# Reading an antibody's interface with ribosomal protein S8

The starting design is an antibody Fv whose light chain supplies most of the contacts with its target, ribosomal protein S8 from an unclassified Nitzschia. The structures and binding outcomes described here all come from a prediction model, and none is measured.

Target sequence: MITDRISYIITRIKNAVTIKHEILIFSFTKISLSIFRIFKKEGFIKDFKISPNNKKLIILLKYEKISNKPMFKKIKQISKPSLRTYMSSNKLSKLLDHNGITLLSTSKGILTNKRAKELHLGGEILCYIW

Starting design: VH: EVQLQQSGPELVQPGASVKISCKTSGYDLTDNYVHWVKQSHGKSLEWIGGIWHGYDSTSYKQSFKDKATLTVDKSSSTAYMELNSLTSEDSAVYYCATLLFDYWGQGTLVTVSA VL: DILLTQSPAILSVSPGERVSFSCRASQSVEEALHWFQQRINGSPRLLIEYGDTLASGIPSRFSGSGSGTDFTLTINSVESEDIADYYCQQLQSRPKTFGSGTKLEIK

Binder residues carry H: or L: for the heavy or light chain, numbered sequentially along each, and target residues have no prefix.

The Fv sits against the target's strands and adjoining loops. Light-chain residues cover Ile23, Ile25 and Ile58 and form salt bridges with Arg12, Glu22 and Lys56, while the heavy chain meets Lys46, Lys49, Leu60 and Lys65. Each trial makes one mutation in the template, meaning the best design so far.

## The light chain along the strands

Problem 1. L:Glu31, in CDR-L1, rests on Ile25 and forms a salt bridge with Lys56. If the binder carries L:Glu31Gln, does predicted binding get stronger?

Solution. No, it stays about the same, and the template stands. Glutamine only grazes both residues. This salt bridge seems dispensable, perhaps because L:Asp52 also pairs with Lys56.

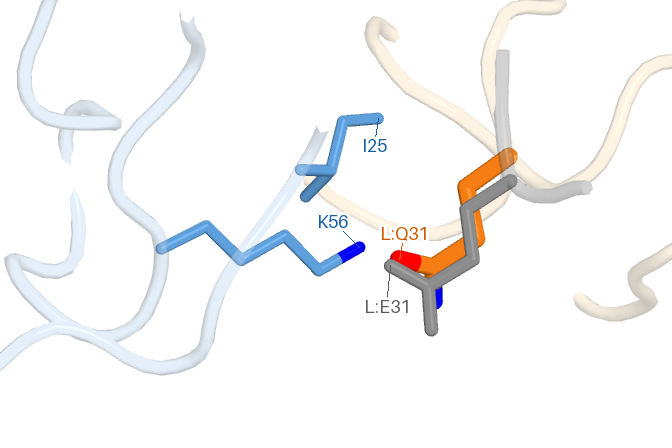
L:Glu31Gln with Ile25 and Lys56, showing the old side chain in gray, the new one in orange and target residues in blue. The close-ups each come from a single predicted structure, whose polar contacts are dashed; the discussion ignores those that don't recur across predictions.

Problem 2. L:Gln92, in CDR-L3, packs against His21 and hydrogen-bonds to it and to the Ile23 backbone. Its own backbone bonds to that of Glu22. Should we prioritize L:Gln92Asp?

Solution. No, deprioritize it; predicted binding falls. The model cannot place this variant reliably, so its contacts are unknown. A negative charge beside Glu22 is a plausible cause.

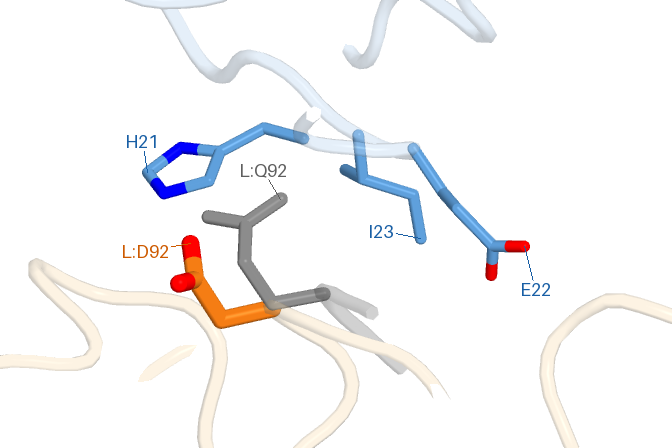
L:Gln92Asp with His21, Glu22 and Ile23.

Problem 3. Next door, L:Leu91 lies against Ile23. True or false: with L:Leu91Ser, predicted binding falls short of the template's.

Solution. True, it is expected to bind less well, and no dependable pose emerges. A small, polar serine probably cannot replace leucine's hydrophobic cover over Ile23.

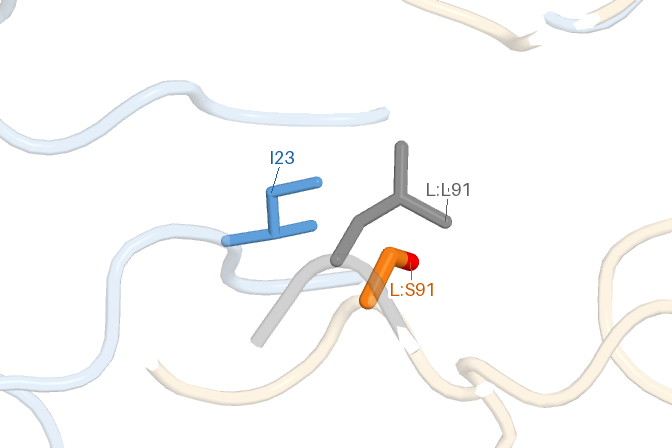
L:Leu91Ser with Ile23.

Problem 4. The framework residue L:Glu49 packs against Pro52 in a target loop. Would L:Glu49Tyr strengthen predicted binding?

Solution. No, it weakens sharply instead, leaving the binder's position uncertain. The ring may be too bulky here, or the negative charge may matter on this lysine-rich face; the trial cannot separate the two.

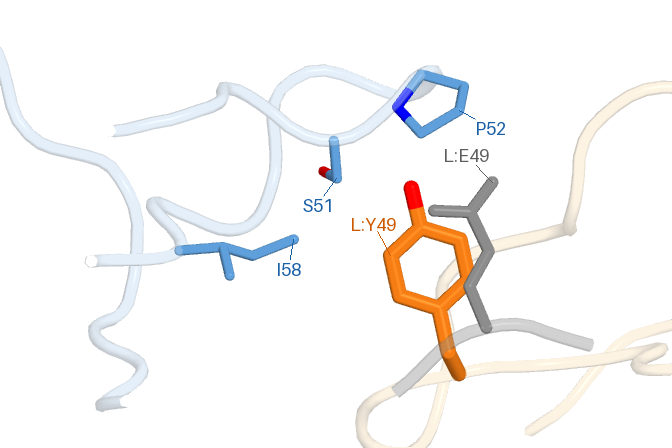
L:Glu49Tyr with Ser51, Pro52 and Ile58.

Problem 5. Back at L:Gln92, with its hydrogen bonds along His21 to Ile23, does L:Gln92Glu deserve priority?

Solution. No; predicted binding falls steeply, with no trustworthy pose. Glutamate keeps glutamine's shape but is charged and cannot donate side-chain hydrogen bonds. With both acids faring poorly, repulsion from Glu22 or the cost of burying a charge seems likely.

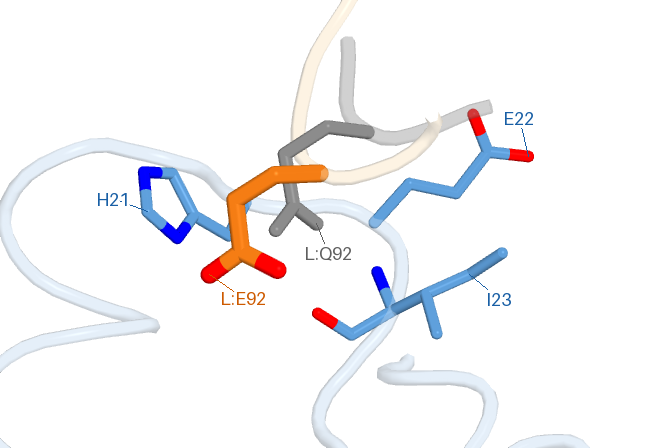
L:Gln92Glu with His21, Glu22 and Ile23.

## CDR-L2 and the edge of CDR-H1

Problem 6. L:Thr53, in CDR-L2, touches Asn53 of the target. True or false: L:Thr53Tyr leaves the binder predicted to bind less well than the template.

Solution. True, and by a wide margin. The model finds no convincing arrangement for the pair. Possibly a large ring has too little room against the target's loop.

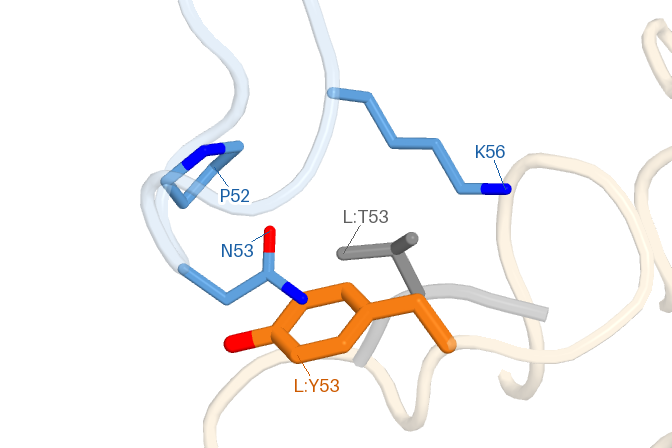
L:Thr53Tyr with Pro52, Asn53 and Lys56.

Problem 7. Take the same threonine, still resting on Asn53. If the binder carries L:Thr53Val, does predicted binding get stronger?

Solution. Yes, much stronger, and this design becomes the template. Valine keeps the Asn53 contact and adds packing on Ser51 and Lys56. It has threonine's branched shape with a methyl replacing the hydroxyl, so the site appears to favor a compact nonpolar group, which can lie against the hydrocarbon stem of a lysine.

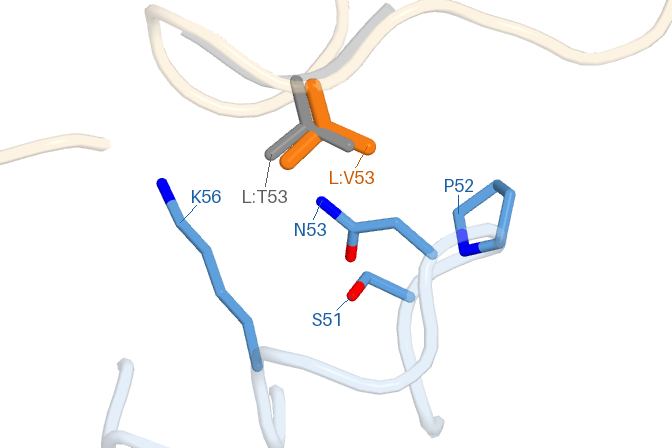
L:Thr53Val with Ser51, Pro52, Asn53 and Lys56.

Problem 8. H:Thr30, in CDR-H1, has no lasting contact with the target. Should we prioritize H:Thr30Ser?

Solution. There is no particular reason to; predicted binding is essentially unchanged. Serine makes no steady contact either, so the missing methyl presumably has no role at the interface.

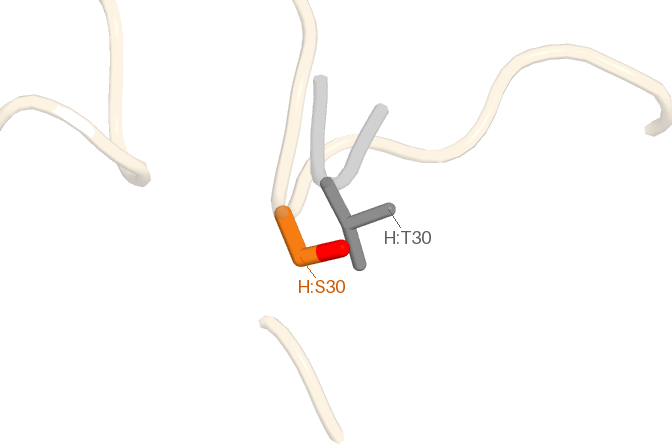
H:Thr30Ser, with no target residue near enough to draw.

Problem 9. L:Ser56, in CDR-L2, just brushes Pro52. True or false: with L:Ser56Asn, the binder is predicted to lose ground to the template.

Solution. False; it is expected to bind about as well, and serine stays. The longer asparagine does pack against Pro52, but an added contact evidently need not bring an added benefit.

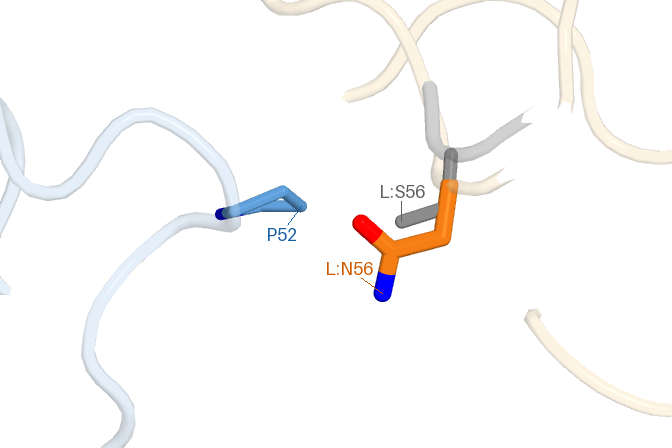
L:Ser56Asn with Pro52.

## Around the target's lysines

Problem 10. L:Asp52, in CDR-L2, forms a salt bridge with Lys56. Would L:Asp52Pro make predicted binding stronger?

Solution. No, it becomes far weaker, and the variant has no reliable placement. Proline removes the charge and also constrains the backbone, so either change could be responsible.

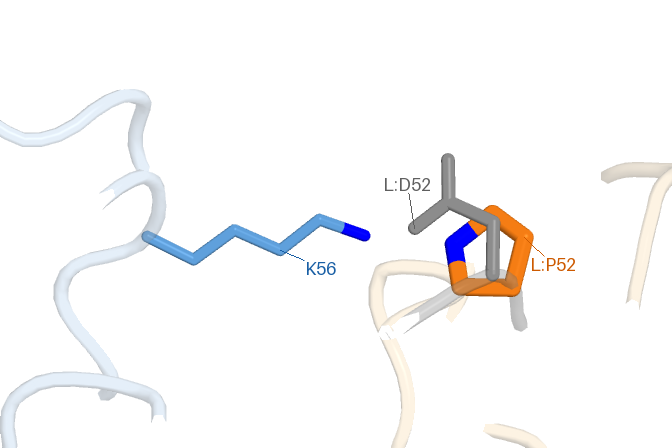
L:Asp52Pro with Lys56, the variant overlaid on the earlier design's pose.

Problem 11. H:Tyr55, in CDR-H2, hydrogen-bonds to the Lys46 backbone and leans on Lys62. Is H:Tyr55Lys worth prioritizing?

Solution. Not particularly; predicted binding holds about level, and tyrosine stays. The new lysine only skims Lys65, while H:Leu100 gains packing on Leu60. That gain may offset the losses, or the tyrosine may contribute little.

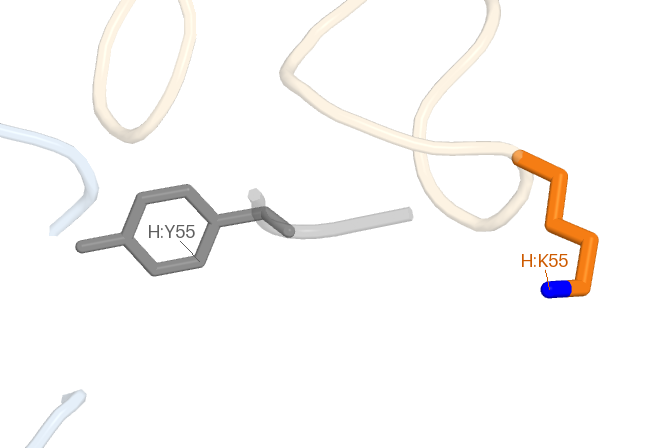
H:Tyr55Lys, with the old binder overlaid on the new pose and no target residue near enough to draw.

Problem 12. Return to L:Asp52 and its salt bridge with Lys56. True or false: with L:Asp52Ala, predicted binding no longer matches the template's.

Solution. True, it is far weaker. Alanine makes no steady contact, and the losses spread: L:Tyr50 loses its backbone hydrogen bond to Lys56, L:Val53 its packing on Lys56, and L:Glu31 its packing on Ile25. Since alanine lacks proline's backbone constraint, the missing aspartate is the likely common cause. Its salt bridge appears to organize the neighboring contacts.

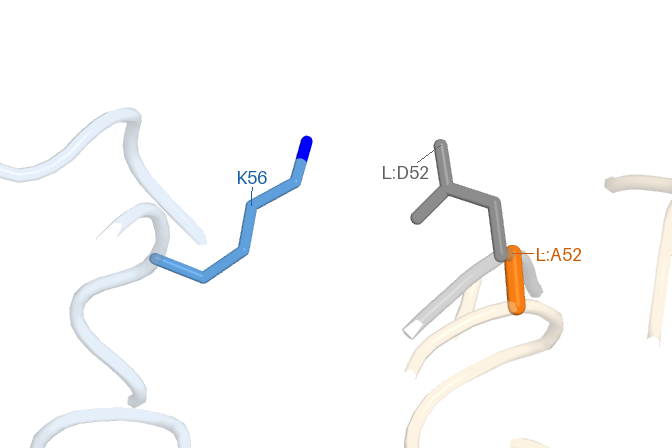
L:Asp52Ala with Lys56.

Problem 13. H:Ser57, in CDR-H2, makes no sustained contact with the target. If the binder carries H:Ser57Asp, does predicted binding get stronger?

Solution. Yes, it does, and the mutation joins L:Val53 in the template. Aspartate forms a salt bridge with Lys46. That lysine lies near the binder's positive L:Arg94, so an acid may also ease their repulsion.

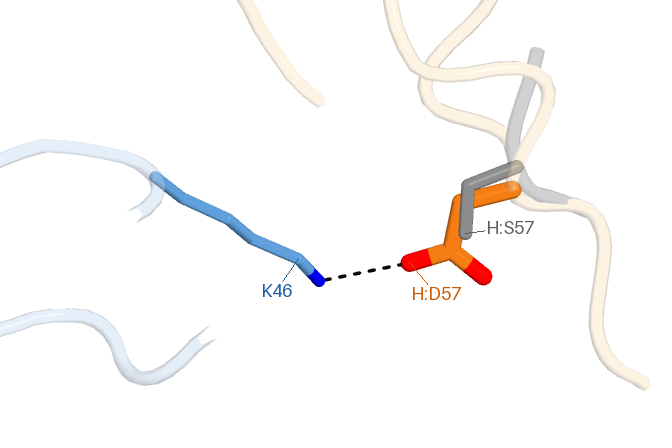
H:Ser57Asp with Lys46.

## CDR-L3 and CDR-H1

Problem 14. L:Gln92 still packs on His21 and makes its hydrogen bonds along His21 to Ile23. Should we prioritize L:Gln92Ile?

Solution. Yes, prioritize it; predicted binding rises, and the template takes it on. Isoleucine gives up the side-chain hydrogen bonds, keeps the backbone bond to Glu22 and packs on both His21 and Ile23. Elsewhere, L:Val53 trades Asn53 for Lys55, and L:Glu31 loses its packing on Ile25. Nonpolar cover apparently more than repays the lost bonds, which suggests that the two acids suffered mainly from their charge.

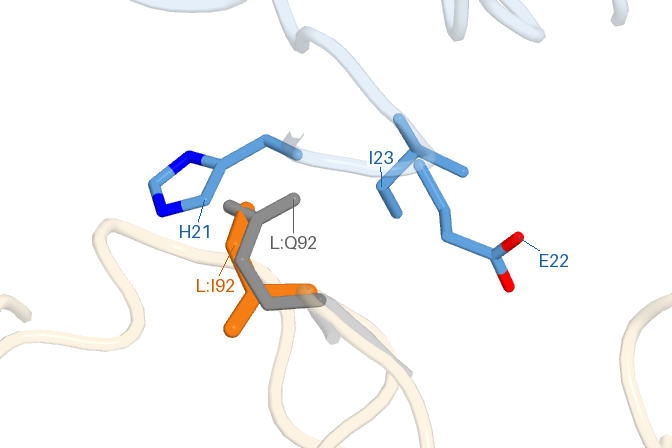
L:Gln92Ile with His21, Glu22 and Ile23.

Problem 15. H:Asp31, in CDR-H1, has no regular partner on the target. True or false: H:Asp31Ser lowers predicted binding relative to the template.

Solution. False; it is expected to bind about equally well, and aspartate stays. Serine also finds no partner, and although L:Tyr50 gains packing on Ile23, no clear benefit follows. An unpaired charge here seems to matter little.

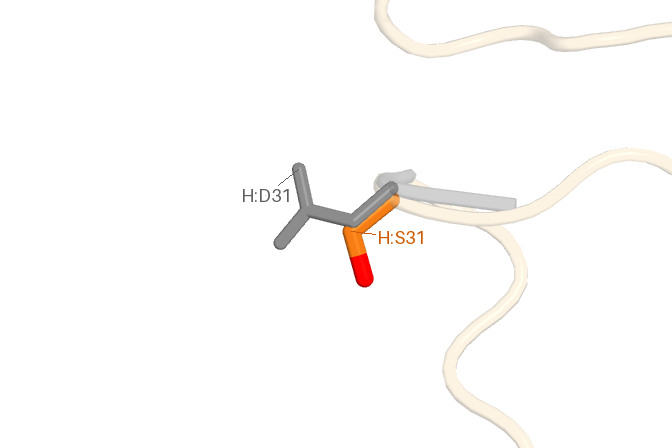
H:Asp31Ser, with no target residue near enough to draw.

Problem 16. H:Thr30 still has no steady target contact in the present template. Would H:Thr30Ser strengthen predicted binding in this setting?

Solution. No, it again stays about the same, and threonine is kept. Serine remains without a stable contact, consistent with a position outside the interface.

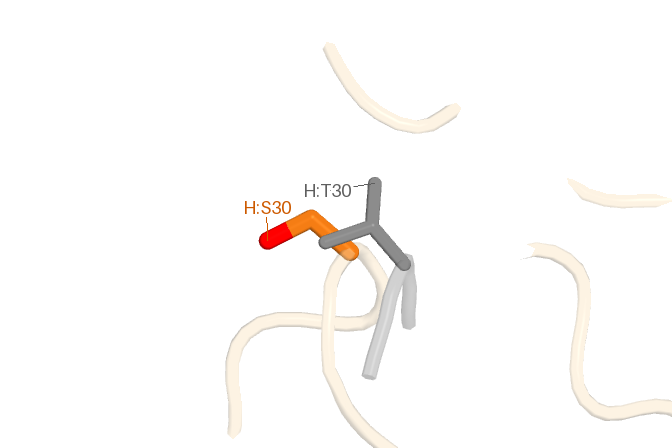
H:Thr30Ser in the present template, with no target residue near enough to draw.

## What the target wants

The best design overall carries L:Thr53Val, H:Ser57Asp and L:Gln92Ile. It is predicted to bind far better than the starting design, with a confidently modelled interface.

Final design: VH: EVQLQQSGPELVQPGASVKISCKTSGYDLTDNYVHWVKQSHGKSLEWIGGIWHGYDDTSYKQSFKDKATLTVDKSSSTAYMELNSLTSEDSAVYYCATLLFDYWGQGTLVTVSA VL: DILLTQSPAILSVSPGERVSFSCRASQSVEEALHWFQQRINGSPRLLIEYGDVLASGIPSRFSGSGSGTDFTLTINSVESEDIADYYCQQLISRPKTFGSGTKLEIK

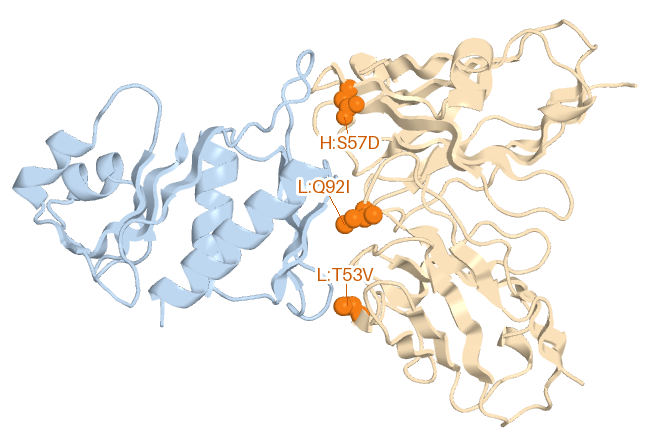
The whole final complex, with the target in pale blue, the binder in pale orange and the side chains that differ from the start as orange spheres.

The predictions favor nonpolar side chains at three light-chain positions: a compact valine at L:53 against Pro52, Lys55 and Lys56, leucine at L:91, and isoleucine at L:92 over His21 and Ile23. They also favor acids with specific partners, notably L:Asp52 for Lys56 and H:Asp57 for Lys46, and keeping L:Glu49 beside Pro52.

Other modelled contacts go untested. L:Tyr50 covers Ile25 and Ile58, H:Trp52 and H:Leu99 cover Leu60, and salt bridges join L:Glu30 to Arg12, H:Asp56 to Lys65, and L:Arg94 and L:Lys96 to Glu22. The substitutions tried at L:31, L:56, H:30, H:31 and H:55 make little predicted difference.

The predictions argue against tyrosine at L:49 or L:53, serine at L:91 and losing the aspartate at L:52. They also disfavor an acid at L:92: even on a face rich in lysines, a negative charge appears to need the right local partner.